A methionine stood at the heart of this site, on a helix of the plasmid replication protein RepL domain-containing protein from unclassified Candidatus Cardinium. Around it lay a hydrophobic surface with charged edges.

This was the target sequence, possibly a single domain of the protein: MRDFKEHAASPFLEKHVKEFDIPTVMLNLSKSSQKFIKYMLNRNLFSEEKMLIDIDDFLSVSGYKTKTSVFRILKELCQKDILARTKYRCIYWVNSGLIDKSLDK

And this was the starting design, a 63-residue minibinder: QKEKKLKELRKEYKKRKKKAKKKIRKLKKKSGGSPASRAKIKKKGRSMMRIILLYLFDNFLVQ

The predicted pose of the binder on its target:
């Protein structure tokens, strides 16, 4: 679902599967969103279904100056179905299919 | 330019994913198929996939 809808439960569970063309998705992301994905990978945040975002930590490692930059990134990631909104501003559902689906046999 | 980069990224992604799948299959053959061993193998696969994606970002997706 896109960035306008709040989700009471993860839209990325087994019964709600979204296919990724990972190379295409990675190349079509903005550079700032690519930085955020890399940050999530380094913090192993794709291993859980829900993420509490530590905005100050990301700002410190990325060099971005404002929280607005982070929320713009989060909006793009929701539009690409990598994240999904909850009713809480700093908590997002995470599409673990980015790391699960490719090697899951 | 972008199309060439996409082709190179797809090639490297497939190559590294194929190597990782071979390793996962070997681990599955060694295990007894228990729930605990399946969870351990799934965790290993996630770790390998995380490493692949980080490699691709570092080498193909210039910031």

Every structure and effect described here came from a computational model, so each is plausible but untested by experiment.

That methionine was the target's Met26. The binder's second helix covered it and Leu41, while its first helix ran past Leu27, Pro23 and Leu103. Three-letter names refer to the target unless marked as the binder's. Each step mutated the best binder so far, which I'll call the template.

## Step 1: Two lysines

We began with lysine 17 to arginine and lysine 21 to arginine. Both lysines lay against Leu103, the first also against Ser102.

Computed binding went up, and this became the template. Arginine 17 made little contact, but arginine 21 kept Leu103, reached Lys105 and hydrogen-bonded to the Ser102 backbone. Its broad guanidinium group probably suited the exposed backbone of this loop, though neither mutation was tested alone.

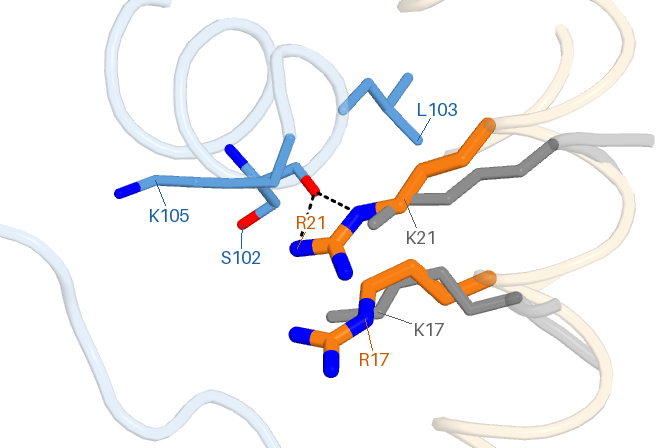
Lysines 17 and 21 (gray) to arginine (orange), with the target's Ser102, Leu103 and Lys105 (blue). Only one of the repeated predictions is pictured each time, with dashes for its possible hydrogen bonds; only those that persist from model to model count as bonds in the text.

## Step 2: Three leucines and a lysine

Next came leucine 6 to histidine, lysine 42 to asparagine, leucine 54 to tryptophan and leucine 61 to methionine. Position 6 had touched Pro23, Thr24 and Leu27; 42, Asp100; 54, Leu41; and 61, Met26 and Leu27.

The predicted effect was strongly negative. Histidine kept only Leu27, asparagine lost contact, tryptophan moved to Lys38 and Asn42, and methionine added Gln34. Poorer hydrophobic cover of Pro23 and Leu41 may have been responsible.

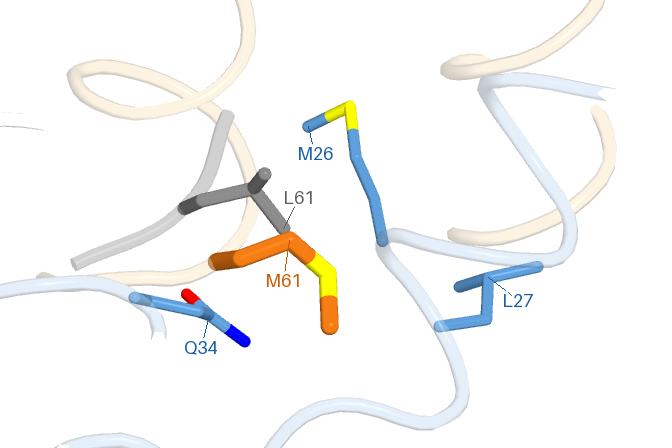
Leucine 61 to methionine, beside Met26, Leu27 and Gln34.

## Step 3: Glutamates and leucines

This step combined lysine 2 to glutamate, arginine 21 to glutamate, arginine 46 to leucine and phenylalanine 57 to leucine. Position 2 had met Leu27 and Asn28; 21, the Ser102 loop; and 57, Met26, Gln34, Ile37 and Leu41. Arginine 46 had paired with Glu49 and Asp100.

Computed binding hardly moved, so the template stayed. The mutated residues lost their hydrogen bonds and salt bridges, while leucine 57 traded Leu41 for Lys38. A new bridge from the binder's Lys42 to Asp100 perhaps compensated.

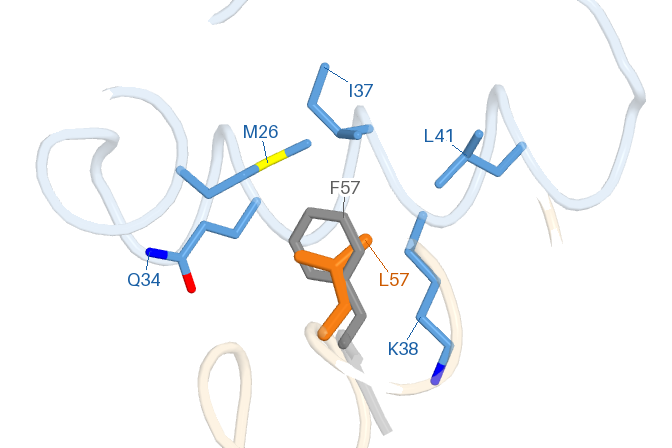
Phenylalanine 57 to leucine, among Met26, Gln34, Ile37, Lys38 and Leu41.

## Step 4: A leucine in each helix

Then came leucine 6 to glutamate and leucine 53 to methionine. The former had rested on Pro23, Thr24 and Leu27, the latter on Met26 and Leu41.

The pair was computed to be favorable and was carried forward. Glutamate retained only Leu27, but methionine reached Ile22, Leu41 and Leu98. Its flexible chain plausibly fitted that hydrophobic pocket better, although its contribution was not isolated.

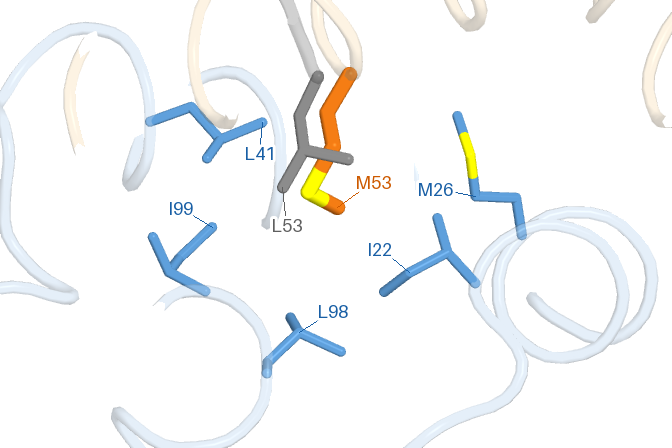
Leucine 53 to methionine, with Ile22, Met26, Leu41 and Leu98.

## Step 5: Around Pro23

Here we had arginine 10 to isoleucine and tyrosine 13 to phenylalanine. Both had touched Pro23; the arginine also formed a salt bridge with Asp21 and a hydrogen bond to Thr24, and the tyrosine met Ile22.

Computed binding went down. Phenylalanine preserved the ring's contacts, while isoleucine offered only nonpolar contact with Pro23 and Leu27. Removing the charge, the hydroxyl or both was the likely cost.

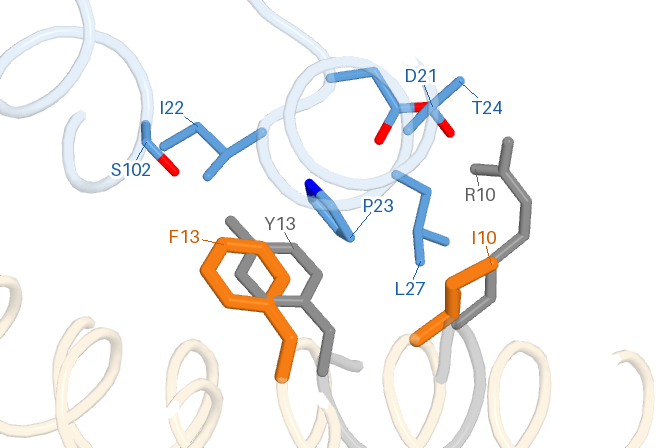
Arginine 10 to isoleucine and tyrosine 13 to phenylalanine, near Asp21, Ile22, Pro23 and Thr24.

## Step 6: Two arginines

Arginine 10 to lysine came with arginine 50 to tryptophan. The first had held Asp21, Pro23 and Thr24; the second had touched Asn44 and hydrogen-bonded to the Leu41 backbone.

This was expected to be a much weaker binder. It could not be placed reliably on the target, so contacts offered no explanation. Possibly the bulky indole did not fit beside Leu41.

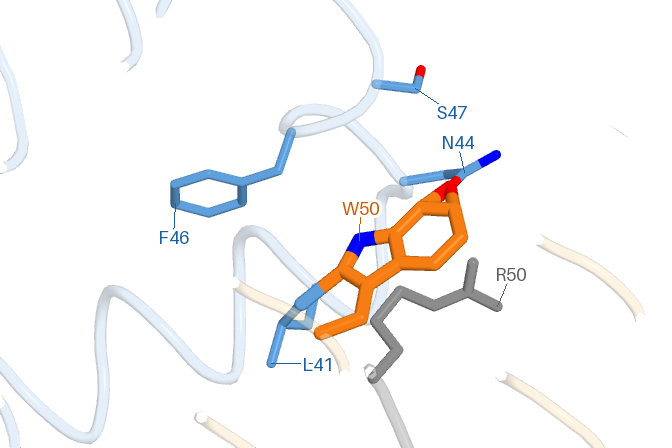
Arginine 50 to tryptophan, near Leu41, Asn44, Phe46 and Ser47.

## Step 7: Positions 53 and 61

The mutations were methionine 53 to phenylalanine, in the pocket of Ile22, Leu41 and Leu98, and leucine 61 to methionine, against Met26 and Gln34.

Computed binding fell sharply. Both residues kept their partners, adding Ile99 and Leu27 respectively, so their contacts did not explain the drop. A rigid ring may have crowded the pocket, but methionine 61 had also featured in step 2's decline.

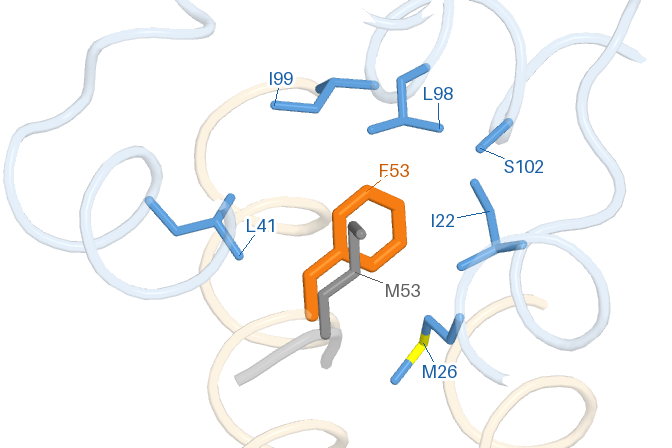
Methionine 53 to phenylalanine, among Ile22, Leu41, Leu98 and Ile99.

## Step 8: Smaller side chains

Next were phenylalanine 57 to glycine and valine 62 to alanine. The ring had spanned Met26, Gln34, Ile37, Lys38 and Leu41; the valine had only grazed Lys31 and Gln34.

The change was computed to be highly unfavorable. Neither replacement held the target, and the binder shifted, losing hydrogen bonds to the distant Ser102 loop. Glycine probably left a cavity and may have loosened the helix.

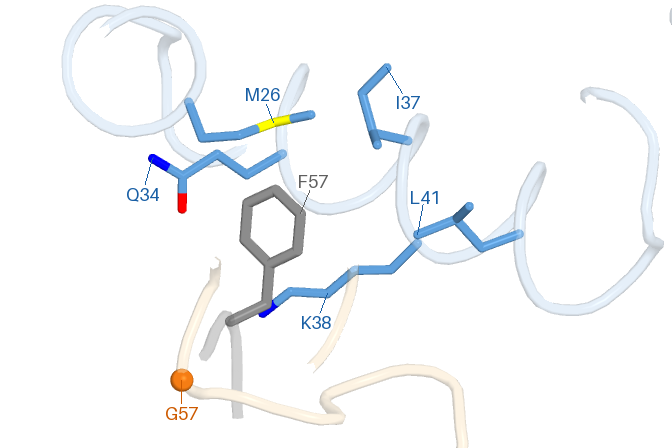
Phenylalanine 57 to glycine, facing Met26, Gln34, Ile37, Lys38 and Leu41.

## Step 9: Along the edges

This step made arginine 17 to tryptophan, arginine 21 to aspartate, lysine 42 to arginine and valine 62 to glutamine. Position 17 had bonded to Glu19 and Ser102, and 21 to the backbone of Leu103 and Lys105. Position 42 had brushed Asp100, and 62, Lys31 and Gln34.

The predicted effect was large and negative. Tryptophan merely leaned on Ser102, aspartate disengaged, and glutamine changed little. Those lost bonds apparently outweighed arginine 42's new salt bridges to Asp100 and Asp104.

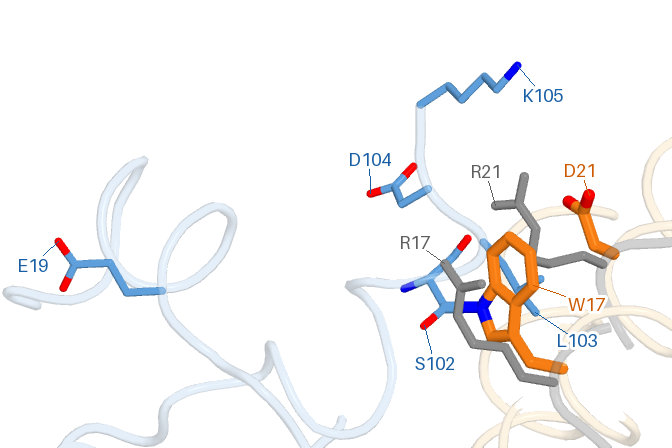
Arginine 17 to tryptophan and arginine 21 to aspartate, with Glu19 and Ser102 through Lys105.

## Step 10: Neighbors facing Lys38

Phenylalanine 57 to tryptophan was paired with aspartate 58 to glutamine. The phenylalanine had covered the patch from Met26 to Leu41, and the aspartate had formed a salt bridge with Lys38.

Computed binding went far down. Tryptophan, though larger, no longer reached Leu41, and glutamine found no lasting partner. An awkward ring, the missing charge pair or both could account for it.

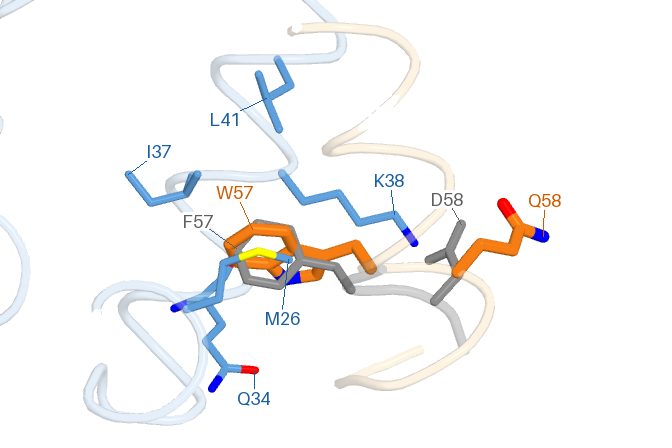
Phenylalanine 57 to tryptophan and aspartate 58 to glutamine, beside Met26, Lys38 and Leu41.

## Step 11: Three charges and a ring

Then came arginine 10 to lysine, lysine 42 to methionine, phenylalanine 57 to isoleucine and aspartate 58 to isoleucine. Position 10 had bonded to Asp21 and Thr24, 42 had skimmed Asp100, 57 had covered the Met26 patch, and 58 had paired with Lys38.

The result was expected to bind more weakly. Lysine kept only Pro23, methionine made no contact, isoleucine 57 retained just Met26 and Lys38, and isoleucine 58 scarcely reached Lys38. Lost salt bridges and thinner packing probably added up.

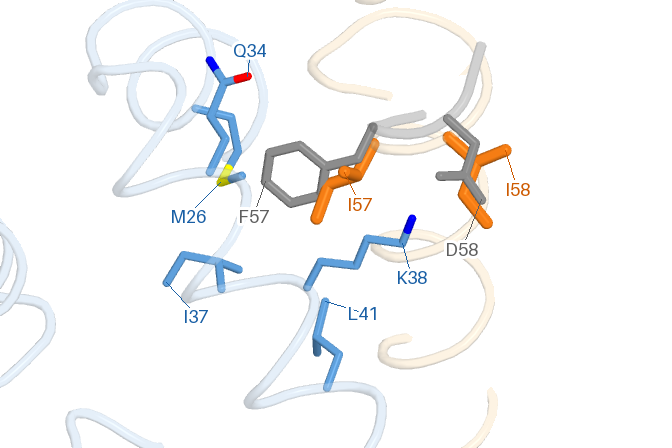
Phenylalanine 57 and aspartate 58 to isoleucine, opposite Met26, Gln34 and Lys38.

## Step 12: Both ends of the chain

Here we had lysine 2 to arginine, glutamate 6 to leucine, phenylalanine 57 to leucine and valine 62 to leucine. The lysine had lacked a regular partner, the glutamate had touched Leu27, the ring had covered the Met26 patch, and the valine had grazed Lys31 and Gln34.

The predicted effect was positive, and all four mutations entered the template. Arginine met Leu27 and hydrogen-bonded to Asn28, leucine 6 regained Pro23, and leucine 62 settled against Gln34, Lys35 and Lys38. Together these gains presumably outweighed leucine 57's loss of Ile37 and Leu41.

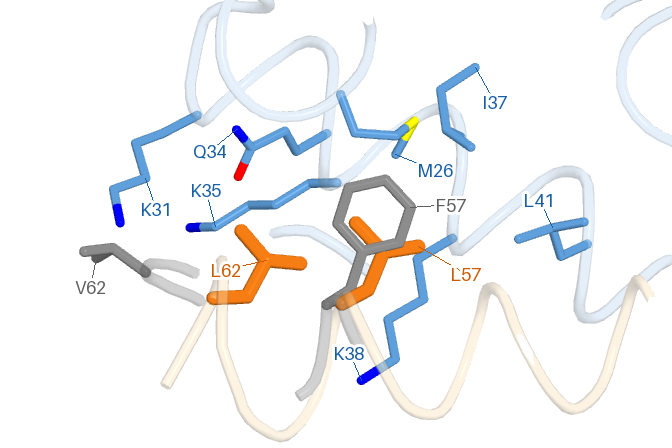
Phenylalanine 57 and valine 62 to leucine, with Met26, Gln34, Lys35 and Lys38.

## Step 13: Positions 5 and 10

Lysine 5 to leucine accompanied arginine 10 to lysine. Position 5 had only brushed Leu27, while 10 had held Asp21, Pro23 and Thr24.

The predicted effect was neutral, and the template stood. Leucine made fuller contact with Leu27, and lysine kept only Pro23. Either the changes canceled or neither mattered much.

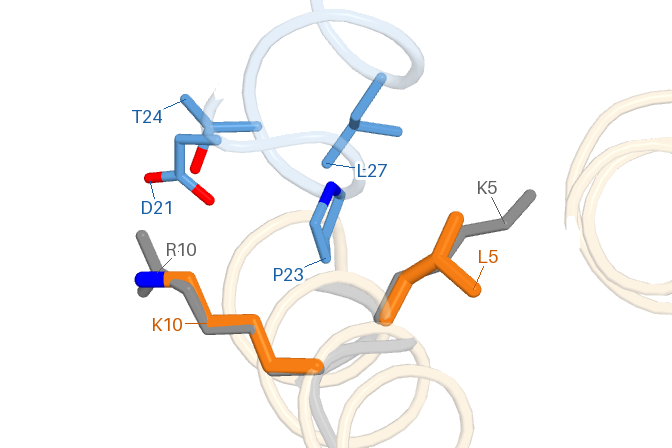
Lysine 5 to leucine and arginine 10 to lysine, near Asp21, Pro23, Thr24 and Leu27.

## Step 14: Positions 2 and 20

Next were arginine 2 to isoleucine and alanine 20 to tryptophan. The arginine had engaged Leu27 and Asn28, and the alanine had sat against Leu103.

This was computed to be unfavorable. Isoleucine lost the Asn28 bond, tryptophan found no stable contact, and the binder's Arg21 released Glu19 and Ser102. Bulk at position 20 may have disturbed its neighbor.

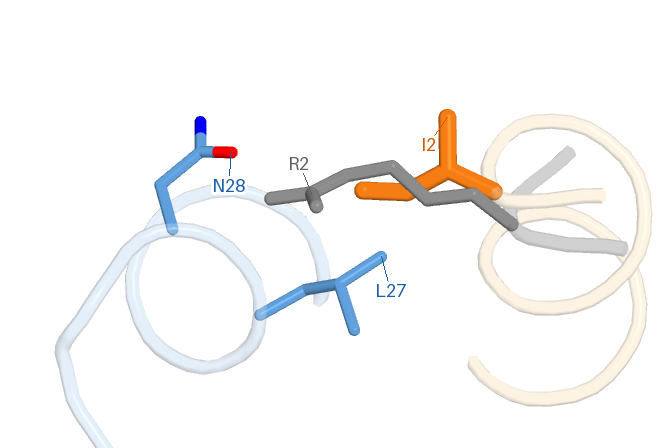
Arginine 2 to isoleucine, beside Leu27 and Asn28.

## Step 15: Two arginines and two leucines

This step combined arginine 21 to tyrosine, arginine 46 to valine, leucine 54 to serine and leucine 57 to glutamate. Position 21 had linked Glu19 and the Ser102 loop, and 46 had touched Ser47, Ile99 and Asp100. Between them, the leucines had covered Met26, Gln34, Lys38 and Leu41.

Computed binding dropped steeply, and no trustworthy arrangement of the complex emerged. Polar groups facing a hydrophobic surface were a plausible cause, but there were no contacts to confirm it.

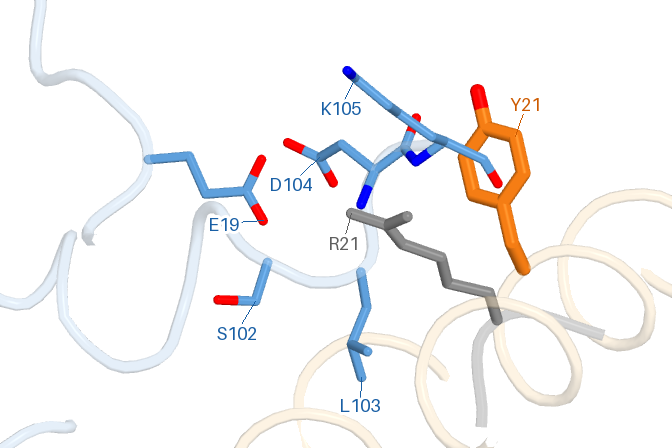
Arginine 21 to tyrosine, overlaid on the template's pose, near Glu19 and Ser102 through Lys105.

## Step 16: Across both helices

The mutations were leucine 6 to tyrosine, arginine 21 to lysine, leucine 54 to alanine and leucine 61 to isoleucine. Position 6 had met Pro23 and Leu27; 21, Glu19 and the Ser102 loop; 54, Lys38 and Leu41; and 61, Met26, Leu27 and Lys31.

A far weaker binder was predicted. Tyrosine gained hydrogen bonds to Asp21 and Thr24, but lysine lost Glu19 and Ser102, alanine hardly reached Leu41, and isoleucine exchanged Leu27 and Lys31 for Gln34. The new bonds seemingly could not repay those losses.

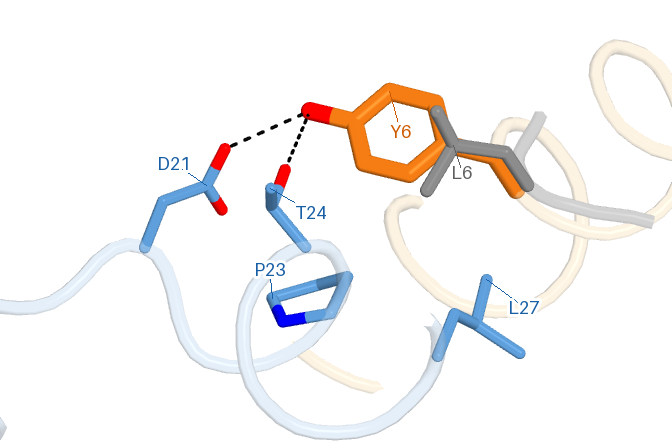
Leucine 6 to tyrosine, with Asp21, Pro23, Thr24 and Leu27.

## Step 17: Positions 50 and 56

Arginine 50 to asparagine came with leucine 56 to valine. The arginine had hydrogen-bonded to the Leu41 backbone, and the leucine had lightly touched Ile22.

Computed binding went down. Asparagine still met Leu41 but without the bond, and valine lost contact. Asparagine was perhaps too short to reach that backbone.

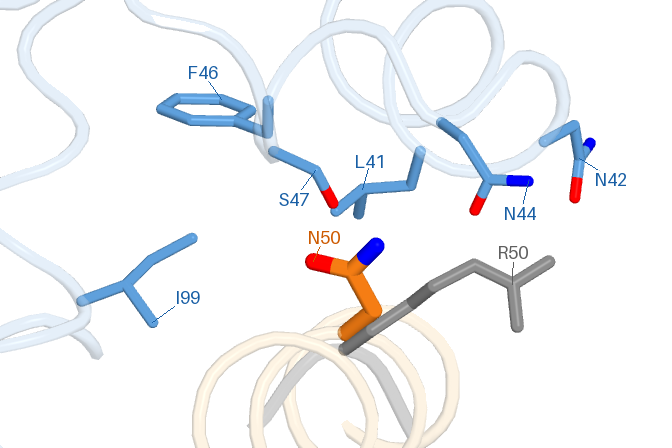
Arginine 50 to asparagine, near Leu41, Asn42 and Asn44.

## Step 18: Positions 10 and 43

Arginine 10 to lysine returned, with lysine 43 to alanine. The arginine had held Asp21, Pro23 and Thr24; position 43 had no consistent partner.

Expected binding was essentially unchanged, and the template remained. Lysine again kept only Pro23, and alanine added nothing, suggesting that this arginine's bonds were dispensable, at least while a positive charge remained.

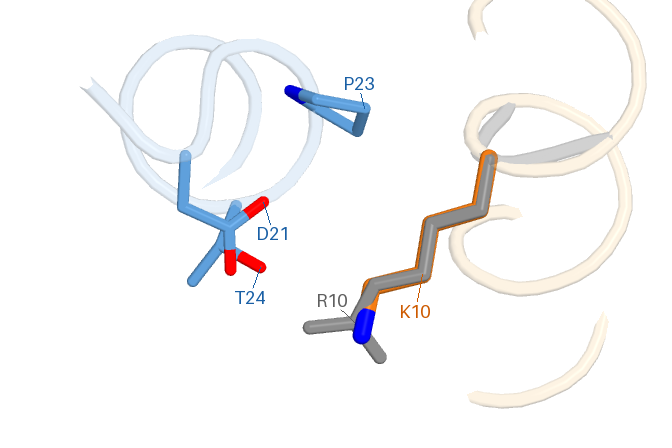
Arginine 10 to lysine, beside Asp21, Pro23 and Thr24.

## Step 19: Positions 17 and 61

Here we had arginine 17 to glutamine and leucine 61 to phenylalanine. The arginine had paired with Glu19; the leucine had covered Met26 and Leu27, its backbone bonding to Lys31.

Computed binding held level, and neither mutation was kept. Glutamine hydrogen-bonded to Glu19 and the Ser102 backbone, while phenylalanine covered Met26, Leu27 and Gln34. Each probably did its predecessor's job about equally well.

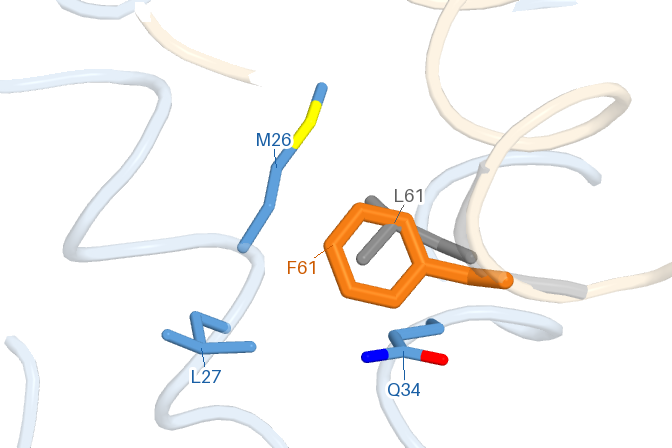
Leucine 61 to phenylalanine, against Met26, Leu27 and Gln34.

## The design and its lessons

The best design was the template from step 12, predicted to bind far more strongly than the start. It carried arginines at 2, 17 and 21, methionine at 53, and leucines at 57 and 62, with leucine 6 restored.

Its sequence was: QREKKLKELRKEYKKRRKKARKKIRKLKKKSGGSPASRAKIKKKGRSMMRIIMLYLLDNFLLQ

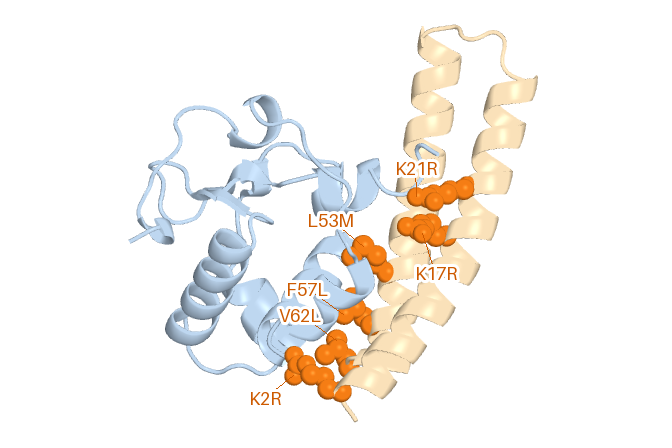
The final complex, with the target pale blue, the binder pale orange and side chains changed from the start as orange spheres.

So what did this target want? The predictions favored a hydrophobic center of moderate size: methionine at binder position 53, among Ile22, Met26, Leu41 and Leu98; leucine at 54; and leucine or phenylalanine at 57 and 61, over Met26. Leucines at 6 and 62 extended the cover toward Pro23 and Lys35.

Around the rim, they favored long hydrogen-bond donors: arginine at 21 for Glu19 and the Ser102 loop, at 50 for the Leu41 backbone, and at 2 for Asn28. Aspartate 58 complemented Lys38, while position 10 tolerated lysine and 17 glutamine.

They disfavored designs with tryptophan in the interface, phenylalanine at 53, tiny or polar residues at 54 and 57, or no charge at 58. Because mutations always came in groups, each of these preferences remained an inference.